# Substitutions in a nanobody modelled against a carboxypeptidase-like protein

The target was a carboxypeptidase-like protein from Flavobacteriaceae, possibly a single domain of it. The starting design was a 124-residue nanobody that could not be placed on the target with any confidence. Every structure and effect described here came from computational prediction, not from measurement.

Target sequence: MRYLTVLVFILFSGFCFSQNNGSIQGIVLDGEINDEPLMYANVFIEGTTVASSSDENGLFYFQNLADGNYTLVYSFAGYETKKLNVKVASSQKTSVSVSLSARTISFTDSSSLIKSEKGKD

Starting nanobody: QVQLQESGGGLVQAGGSLRLSCAASGRTAKLIAMGWFRQAPGKEREFVAAIETLDNTRYDADSVKGRFAISRDNAKNTVYLQMNSLKPEDTAVYYCAAGRDGDGVPTAGYYDYWGQGTQVTVSS

Here is the predicted structure of the unmutated complex.
């Protein structure tokens, strides 16, 4: 009699684990090429080891997420890193888009040198 | 940076059909959702239908469910609203709207870009 009651309580506690079913889908775009899809961009959830990368259509996915606010960090070699906050709810899909731009390299020192050394031409 | 151009509005008899089109131009790849709102004289703007661009998930207002169908031509960045079995209560200005970010819910605050609107008039 007592062992059956304990077994029933254990079975009921198992049903509470399904609340991690939120998801994120998104697209990463190349701002340098008219927002064409950006393949191989890294996307990770800040403060975690959870990461994804964009595919040939620029798409990425995260699944099995608990309710909450997440910060997605988008990076690609030679491009400026962006962070975006995303709100996730159970049993819902959250859709986002981001456009990344290349870093600007300053040549201020080179510019000065070229102007003063023009004699080669 | 995104422009929306509506077309297809006009005068139609009750029970008739119209097809609205909305073409998006500019930096359209950022658009996550496109849809339609309508506003009748003296009423608040209300949601009609929307479609998500990544997976074509569709949303309909209960008042138009089964009569209106939203669809999208991915190659042309164009959405269509097929309106069948039109009623005088469908008379309104129909606005195309498009959103860049968010969770894709069919609320006006989600949408960053709006067209100028096209008049639909349904006579009895």
């Amino acid at each position: 009699m007592r062992y059956l009651t304990v077994l029933v309580f254990i079975l009921f506690s198992g049903f509470c684990f399904s609340q991690n079913n939120g998801s994120i889908q998104g697209i990463v775009l190349d701002g340098e090429i008219n927002d064409e899809p950006l393949m191989y961009a890294n996307v990770f959830i800040e403060g975690t080891t959870v990461a994804s990368s964009s595919d040939e259509n620029g798409l990425f996915y995260f699944q099995n997420l608990a309710d909450g606010n997440y910060t997605l960090v988008y990076s690609f070699a030679g491009y400026e890193t962006k962070k975006l906050n995303v709100k996730v709810a159970s049993s819902q899909k959250t859709s986002v888009s981001v456009s990344l731009s290349a870093r600007t390299i300053s040549f201020t020192d080179s510019s000065s040198l070229i102007k003063s050394e023009k004699g080669k031409d | 940076q995104v422009q929306l151009q509506e077309s297809g509005g006009g005068l139609v008899q009750a029970g008739g059909s119209l097809r609205l089109s909305c073409a998006a131009s500019g930096r359209t790849a950022k658009l996550i959702a496109m849809g339609w709102f309508r506003q009748a004289p003296g009423k608040e703007r209300e949601f009609v239908a929307a479609i998500e661009t990544l997976d074509n998930t569709r949303y309909d207002a209960d008042s138009v469910k089964g009569r209106f169908a939203i669809s999208r031509d991915n190659a042309k960045n164009t959405v269509y609203l097929q309106m069948n079995s039109l009623k005088p209560e469908d008379t309104a200005v129909y606005y195309c709207a498009a959103g860049r970010d968010g969770d894709g819910v069919p609320t006006a605050g989600y949408y960053d870009y709006w067209g100028q609107g096209t008049q639909v008039t349904v006579s009895s």

Residues are numbered sequentially along each chain, not by an antibody scheme, and belong to the nanobody unless marked as the target's.

## Trial 1

The predicted effect of A29P and K30P in CDR1, with E52Y and D55G in CDR2, was to weaken binding. The prolines would stiffen CDR1, while CDR2 lost its acidic side chains. The pose was uncertain before and after, so no contact could explain the decline.

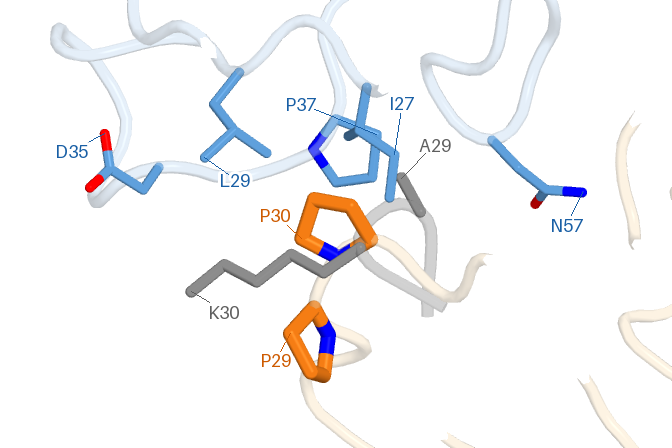
K30P and A29P near target I27, L29, D35, P37 and N57, with the old binder laid onto the new pose, old side chains gray, new ones orange and target residues blue. Only one of the repeated predictions is pictured each time, with dashes for its possible hydrogen bonds; the description keeps to bonds found in a majority of the models.

## Trial 2

R27Y, in CDR1, was expected to weaken binding relative to the starting design. It exchanged a flexible, positively charged side chain for a neutral aromatic one, and the nanobody still had no settled position.

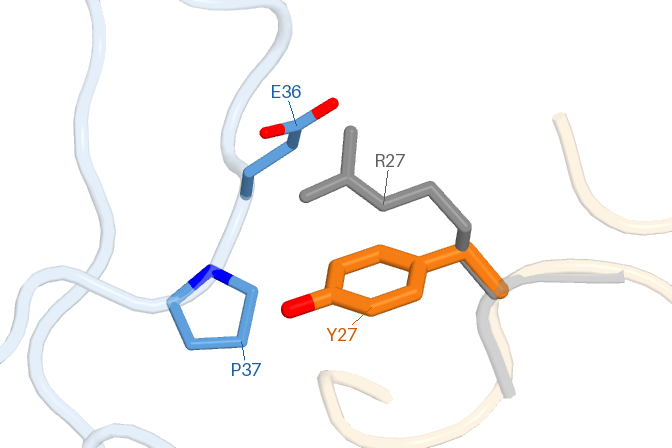
R27Y near target E36 and P37, with the old binder laid onto the new pose.

## Trial 3

Once A29S was introduced, the nanobody became a weaker binder in the model. This added only a hydroxyl to CDR1, and without a reliable pose the cause remained unclear.

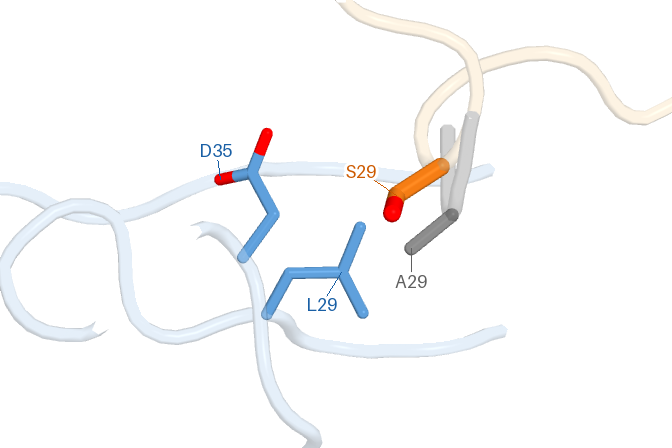
A29S with target L29 and D35.

## Trial 4

The K30N mutant was predicted to bind less avidly than the starting design. A short, neutral amide replaced a positive charge in CDR1, but neither version docked convincingly enough to show why that mattered.

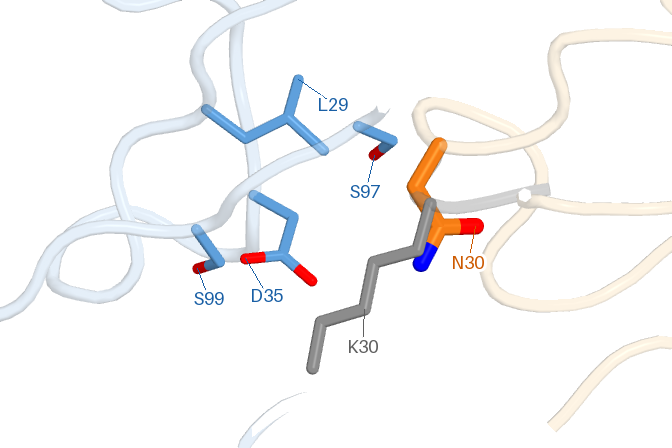
K30N with target L29, D35, S97 and S99.

## Trial 5

With L54P in CDR2 and D103V in CDR3, the complex was predicted to form less readily. One substitution constrained the backbone and the other made an acidic position hydrophobic. The pose stayed unresolved, and the starting design remained the best design so far.

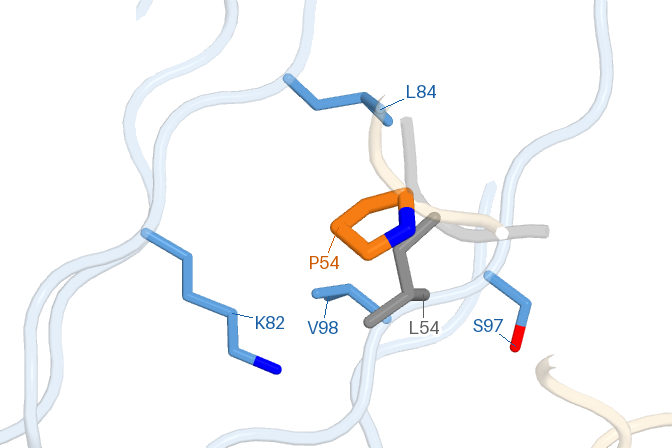
L54P near target K82, L84, S97 and V98, with the old binder laid onto the new pose.

## Trial 6

What G102S and D103S did to predicted binding was strengthen it greatly. A confident pose appeared, with these CDR3 residues beside a target strand. S102 lay against target S95, paired with it backbone to backbone and made a further hydrogen bond to its main chain. S103 rested on target K87 and T94.

Replacing the flexible glycine may have helped CDR3 line up with the strand, although neither substitution was tested alone. Both were carried forward.

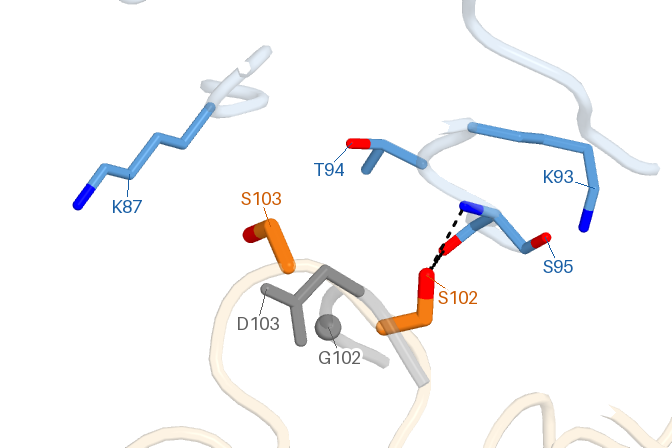
G102S and D103S with target K87, K93, T94 and S95.

## Trial 7

L54H in CDR2 with D101K in CDR3 was expected to weaken binding sharply against the best design so far. L54 had rested on target Q25 and D101 on target V96, and the variant lost the defined pose. A more polar residue at 54 or the charge reversal at 101 could have been responsible.

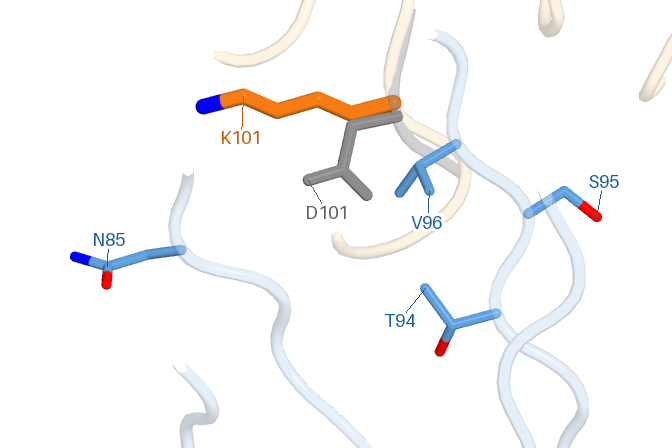
D101K near target N85, T94, S95 and V96, with the variant laid onto the earlier design's pose.

## Trial 8

Once K30E, I32F, D101G and S103N were introduced, the nanobody became a much weaker binder in the model, with no dependable pose. K30 had formed a salt bridge with target D35 and, through its backbone, a hydrogen bond to target S97. I32 had lain across target S95, V96 and S97, while D101 had touched target V96, and S103 target K87 and T94.

Glutamate could repel target D35, phenylalanine could crowd the strand and glycine could loosen CDR3, but these effects could not be separated.

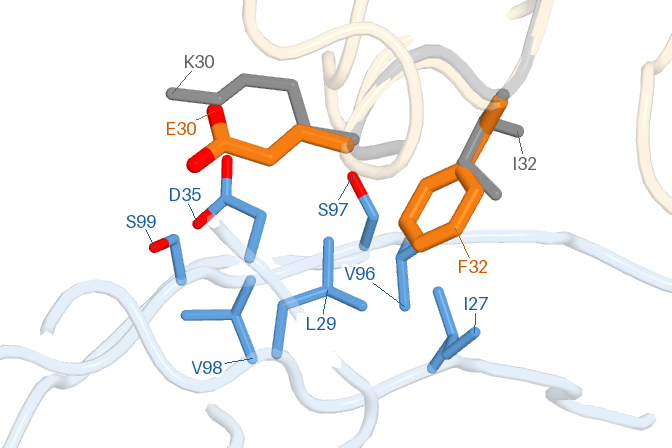
I32F and K30E near target I27, L29, D35, V96, S97, V98 and S99, with the variant laid onto the earlier design's pose.

## Trial 9

The mutant with K30T and L54Y was predicted to bind far less avidly than the best design so far. Its placement became uncertain. Threonine could not reproduce the salt bridge from K30 to target D35, and tyrosine may have been too bulky where L54 met target Q25.

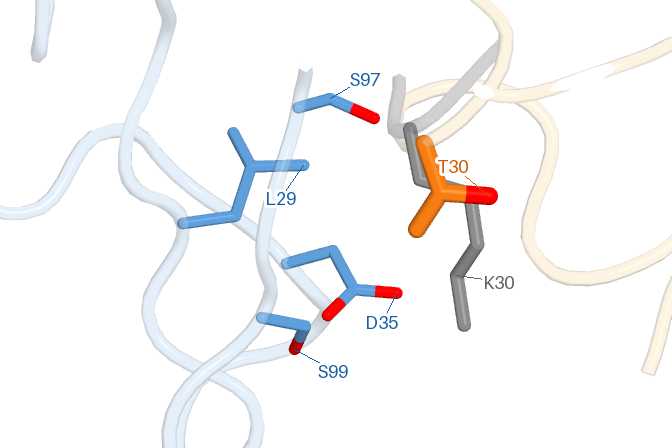
K30T with target L29, D35, S97 and S99.

## Trial 10

With M34I, the complex was predicted to form more readily. Neither residue at this CDR1 position kept steady contact with the target, so direct contacts did not explain the gain. The position usually faces a nanobody's core, where a stiffer, branched side chain might steady the loop. M34I was carried forward, and in its model K30 no longer showed the salt bridge to target D35.

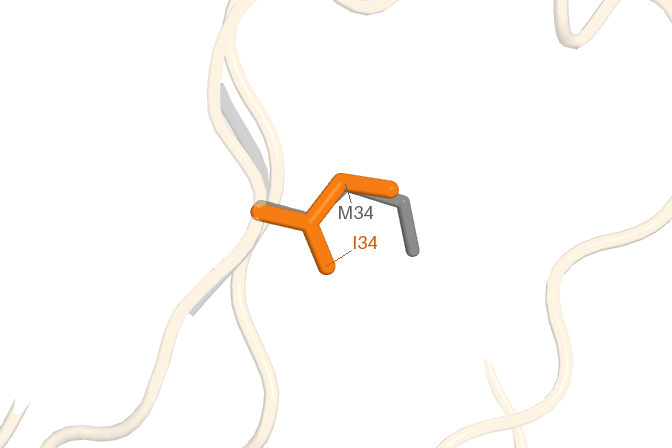
M34I, with no target residue close enough to be drawn.

## Trial 11

The modelled effect of A29E and S103Q was to weaken binding severely. Like alanine, E29 touched target L29, but it brought a charge against that hydrophobic side chain. Q103 exchanged serine's packing on target K87 for a hydrogen bond to that residue's backbone and contact with target V86 and T94.

Elsewhere, R27 lost its hydrogen bond to the backbone of target G31. A disturbed CDR1 may have outweighed the new CDR3 contacts.

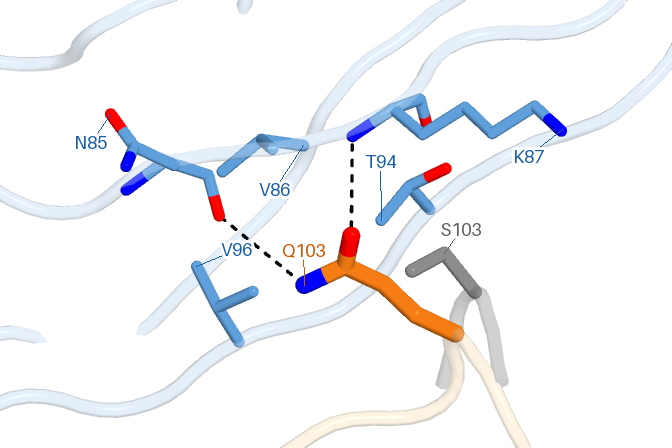
S103Q with target N85, V86, K87, T94 and V96.

## Trial 12

K30E, D55S, D101Y and S103R together were expected to weaken binding greatly. E30 kept the backbone bond to target S97 but sat near the like-charged target D35. R103 hydrogen-bonded to target Q92 but brought its positive charge against target K87. S55 only grazed target Q25, and the salt bridges from both D55 and E52 to target K93 vanished, though E52 now leaned on target S95. The bond from R27 to target G31 went too.

Y101 spread from target V96 onto V86 and T94 and bonded to the backbone of target K87. That extra contact apparently could not offset the poorer match of charges.

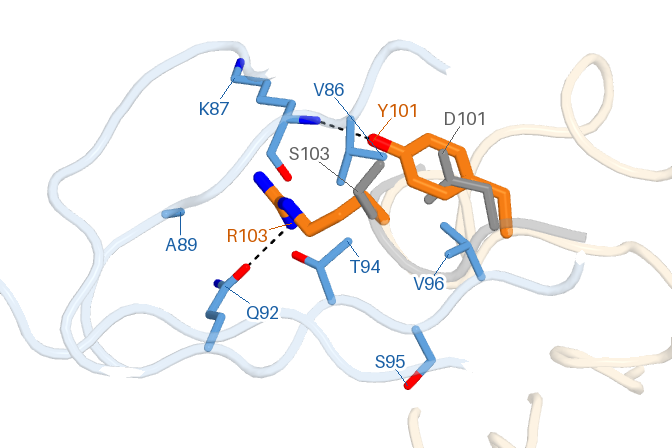
D101Y and S103R with target V86, K87, A89, Q92, T94, S95 and V96.

## Trial 13

Once L54P and D55E were introduced into CDR2, the nanobody became a far weaker binder in the model, and its pose was lost. L54 had contacted target Q25, and D55 had formed a salt bridge with target K93. The negative charge was preserved, so the likelier causes were glutamate's extra length or a loop reshaped by proline.

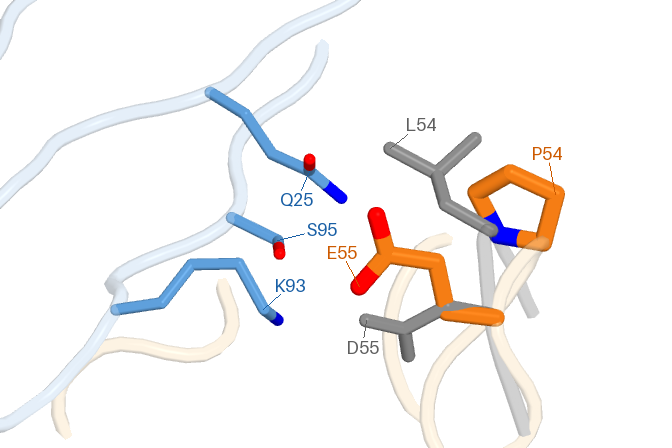
D55E and L54P near target Q25, K93 and S95, with the variant laid onto the earlier design's pose.

## Trial 14

The mutant with I32L, R100N, D101F and S103Q was predicted to bind much less avidly than the best design so far. L32 covered the same target residues as I32, and N100 kept the backbone pairing with target S97 while adding hydrogen bonds there. F101 lay on target T94 as well as V96, and Q103 bonded to target T94 and the backbone of K87.

However, E52 lost its hydrogen bond to target S95, and S102 lost its packing and part of its bonding there. Larger residues on either side of S102 may have shifted it.

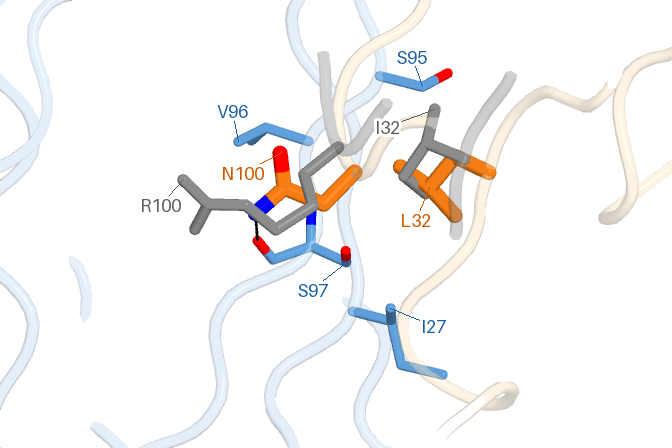
I32L and R100N with target I27, S95, V96 and S97.

## Trial 15

With I32N in CDR1 and Y110W in CDR3, the complex was predicted to form far less readily. No reliable pose remained. I32 had covered target S95 to S97, whereas Y110 had only brushed target K87. Losing the hydrophobic packing at 32 seemed the likelier cause, though the larger tryptophan may have contributed.

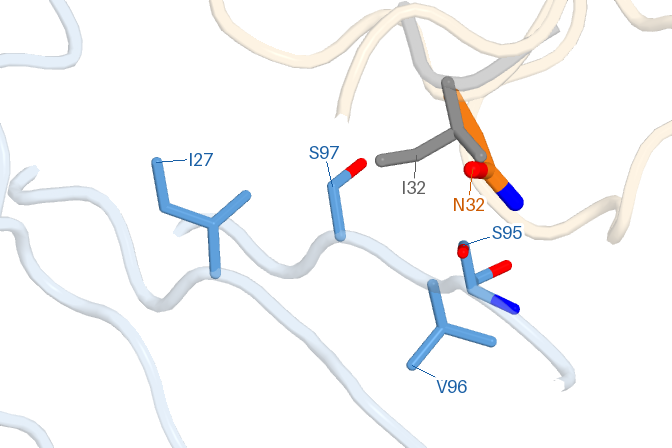
I32N near target I27, S95, V96 and S97, with the variant laid onto the earlier design's pose.

## Trial 16

What K30S, E52D, R100H and S102T did to predicted binding was leave it about as it was. S30 and H100 kept their backbone bonds to target S97, and T102 reproduced serine's contacts with target S95. D52 still bonded to target S95 but lacked glutamate's salt bridge to target K93, and A29 left target L29.

The tolerance probably arose because main-chain bonds can survive a change of side chain, and threonine retains a hydroxyl. None of these substitutions was adopted from this trial.

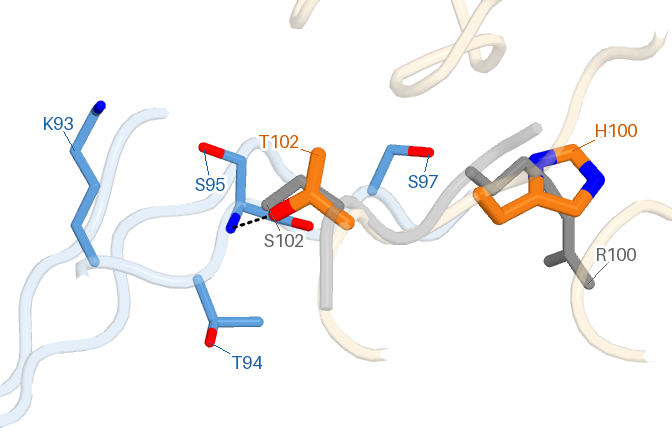
S102T and R100H with target K93, T94, S95 and S97.

## Trial 17

R27L, K30Y, R100L and S102P were expected to weaken binding drastically. The model could no longer position the nanobody. R27 had hydrogen-bonded to target N34 and the backbone of G31 and formed a salt bridge with target D35, none of which a leucine side chain can do. K30 and R100 had held target S97 through their backbones. Proline at 102 has no amide hydrogen and could have broken the pairing with target S95, though no single cause was isolated.

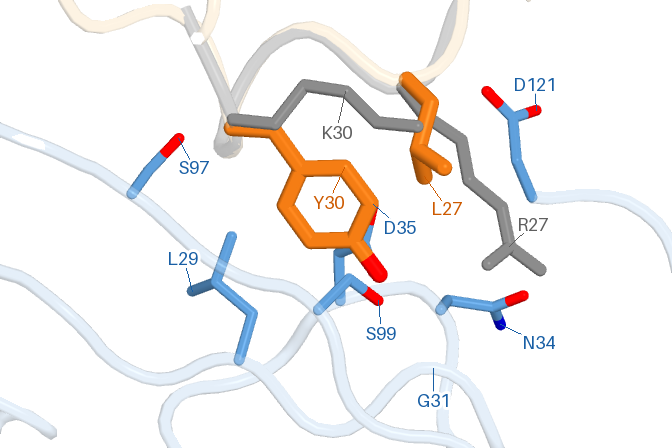
K30Y and R27L near target L29, G31, N34, D35, S97, S99 and D121, with the variant laid onto the earlier design's pose.

## Trial 18

Once E52D, R100K, D101S and S103E were introduced, the nanobody became a tighter binder in the model. D52 kept the hydrogen bond to target S95 but not the salt bridge to target K93, and K100 preserved the backbone pairing with target S97. S101 only skimmed target T94 to V96, where D101 had pressed on V96. E103 replaced packing on target K87 with a hydrogen bond to its backbone.

Q103 had made that bond in poorer designs, so it was an incomplete explanation. Moving a negative charge from beside target V96 toward target K87 may have helped, although no salt bridge to it appeared. All four substitutions were kept.

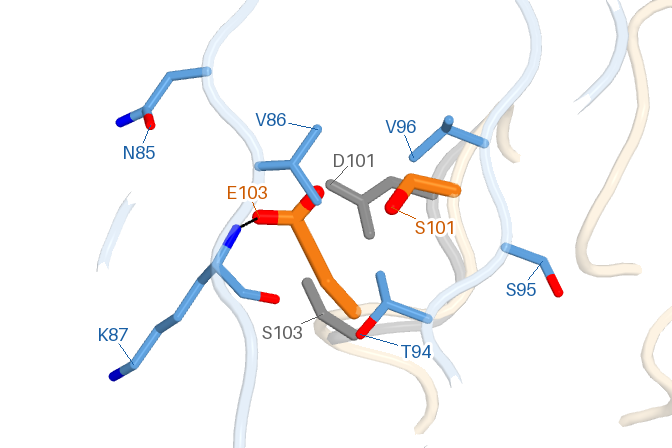
S103E and D101S near target N85, V86, K87, T94, S95 and V96, with the old binder laid onto the new pose.

## The best design and what the target favors

The best design overall carried M34I, E52D, R100K, D101S, G102S and D103E. It had a confident interface and was predicted to bind far better than the start.

Final nanobody: QVQLQESGGGLVQAGGSLRLSCAASGRTAKLIAIGWFRQAPGKEREFVAAIDTLDNTRYDADSVKGRFAISRDNAKNTVYLQMNSLKPEDTAVYYCAAGKSSEGVPTAGYYDYWGQGTQVTVSS

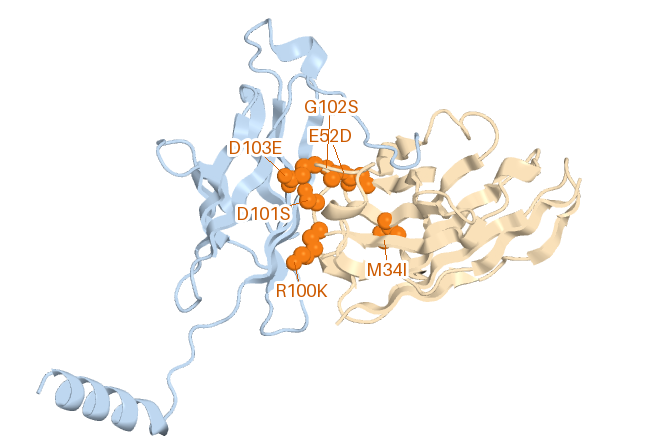
The whole final complex, with the target pale blue, the binder pale orange and side chains that differ from the start as orange spheres.

The predictions favored a binder built around the target strand from S95 to S97. K100 and S102 paired with its backbone, the main chain of K30 bonded to it, I32 covered it and D52 hydrogen-bonded to target S95. This suggested a small hydroxyl residue at 102, a branched hydrophobic one at 32 and an acid at 52, with more freedom at 30 and 100. A small serine at 101 and an isoleucine at 34, away from the interface, completed the preferred set.

Around that strand, the predictions favored matching charges: R27 at target G31, N34 and D35, D55 at target K93 and Q25, and E103 beside target K87. Nonpolar A29 lay on target L29, and L54 on target Q25 and G26.

The models argued against like charges near target D35 or K87, prolines in the contacting loops, and aromatic residues at 101, though this evidence came from combined substitutions. Added contacts did not improve predicted binding when existing bonds to target S95 or G31 were lost with them.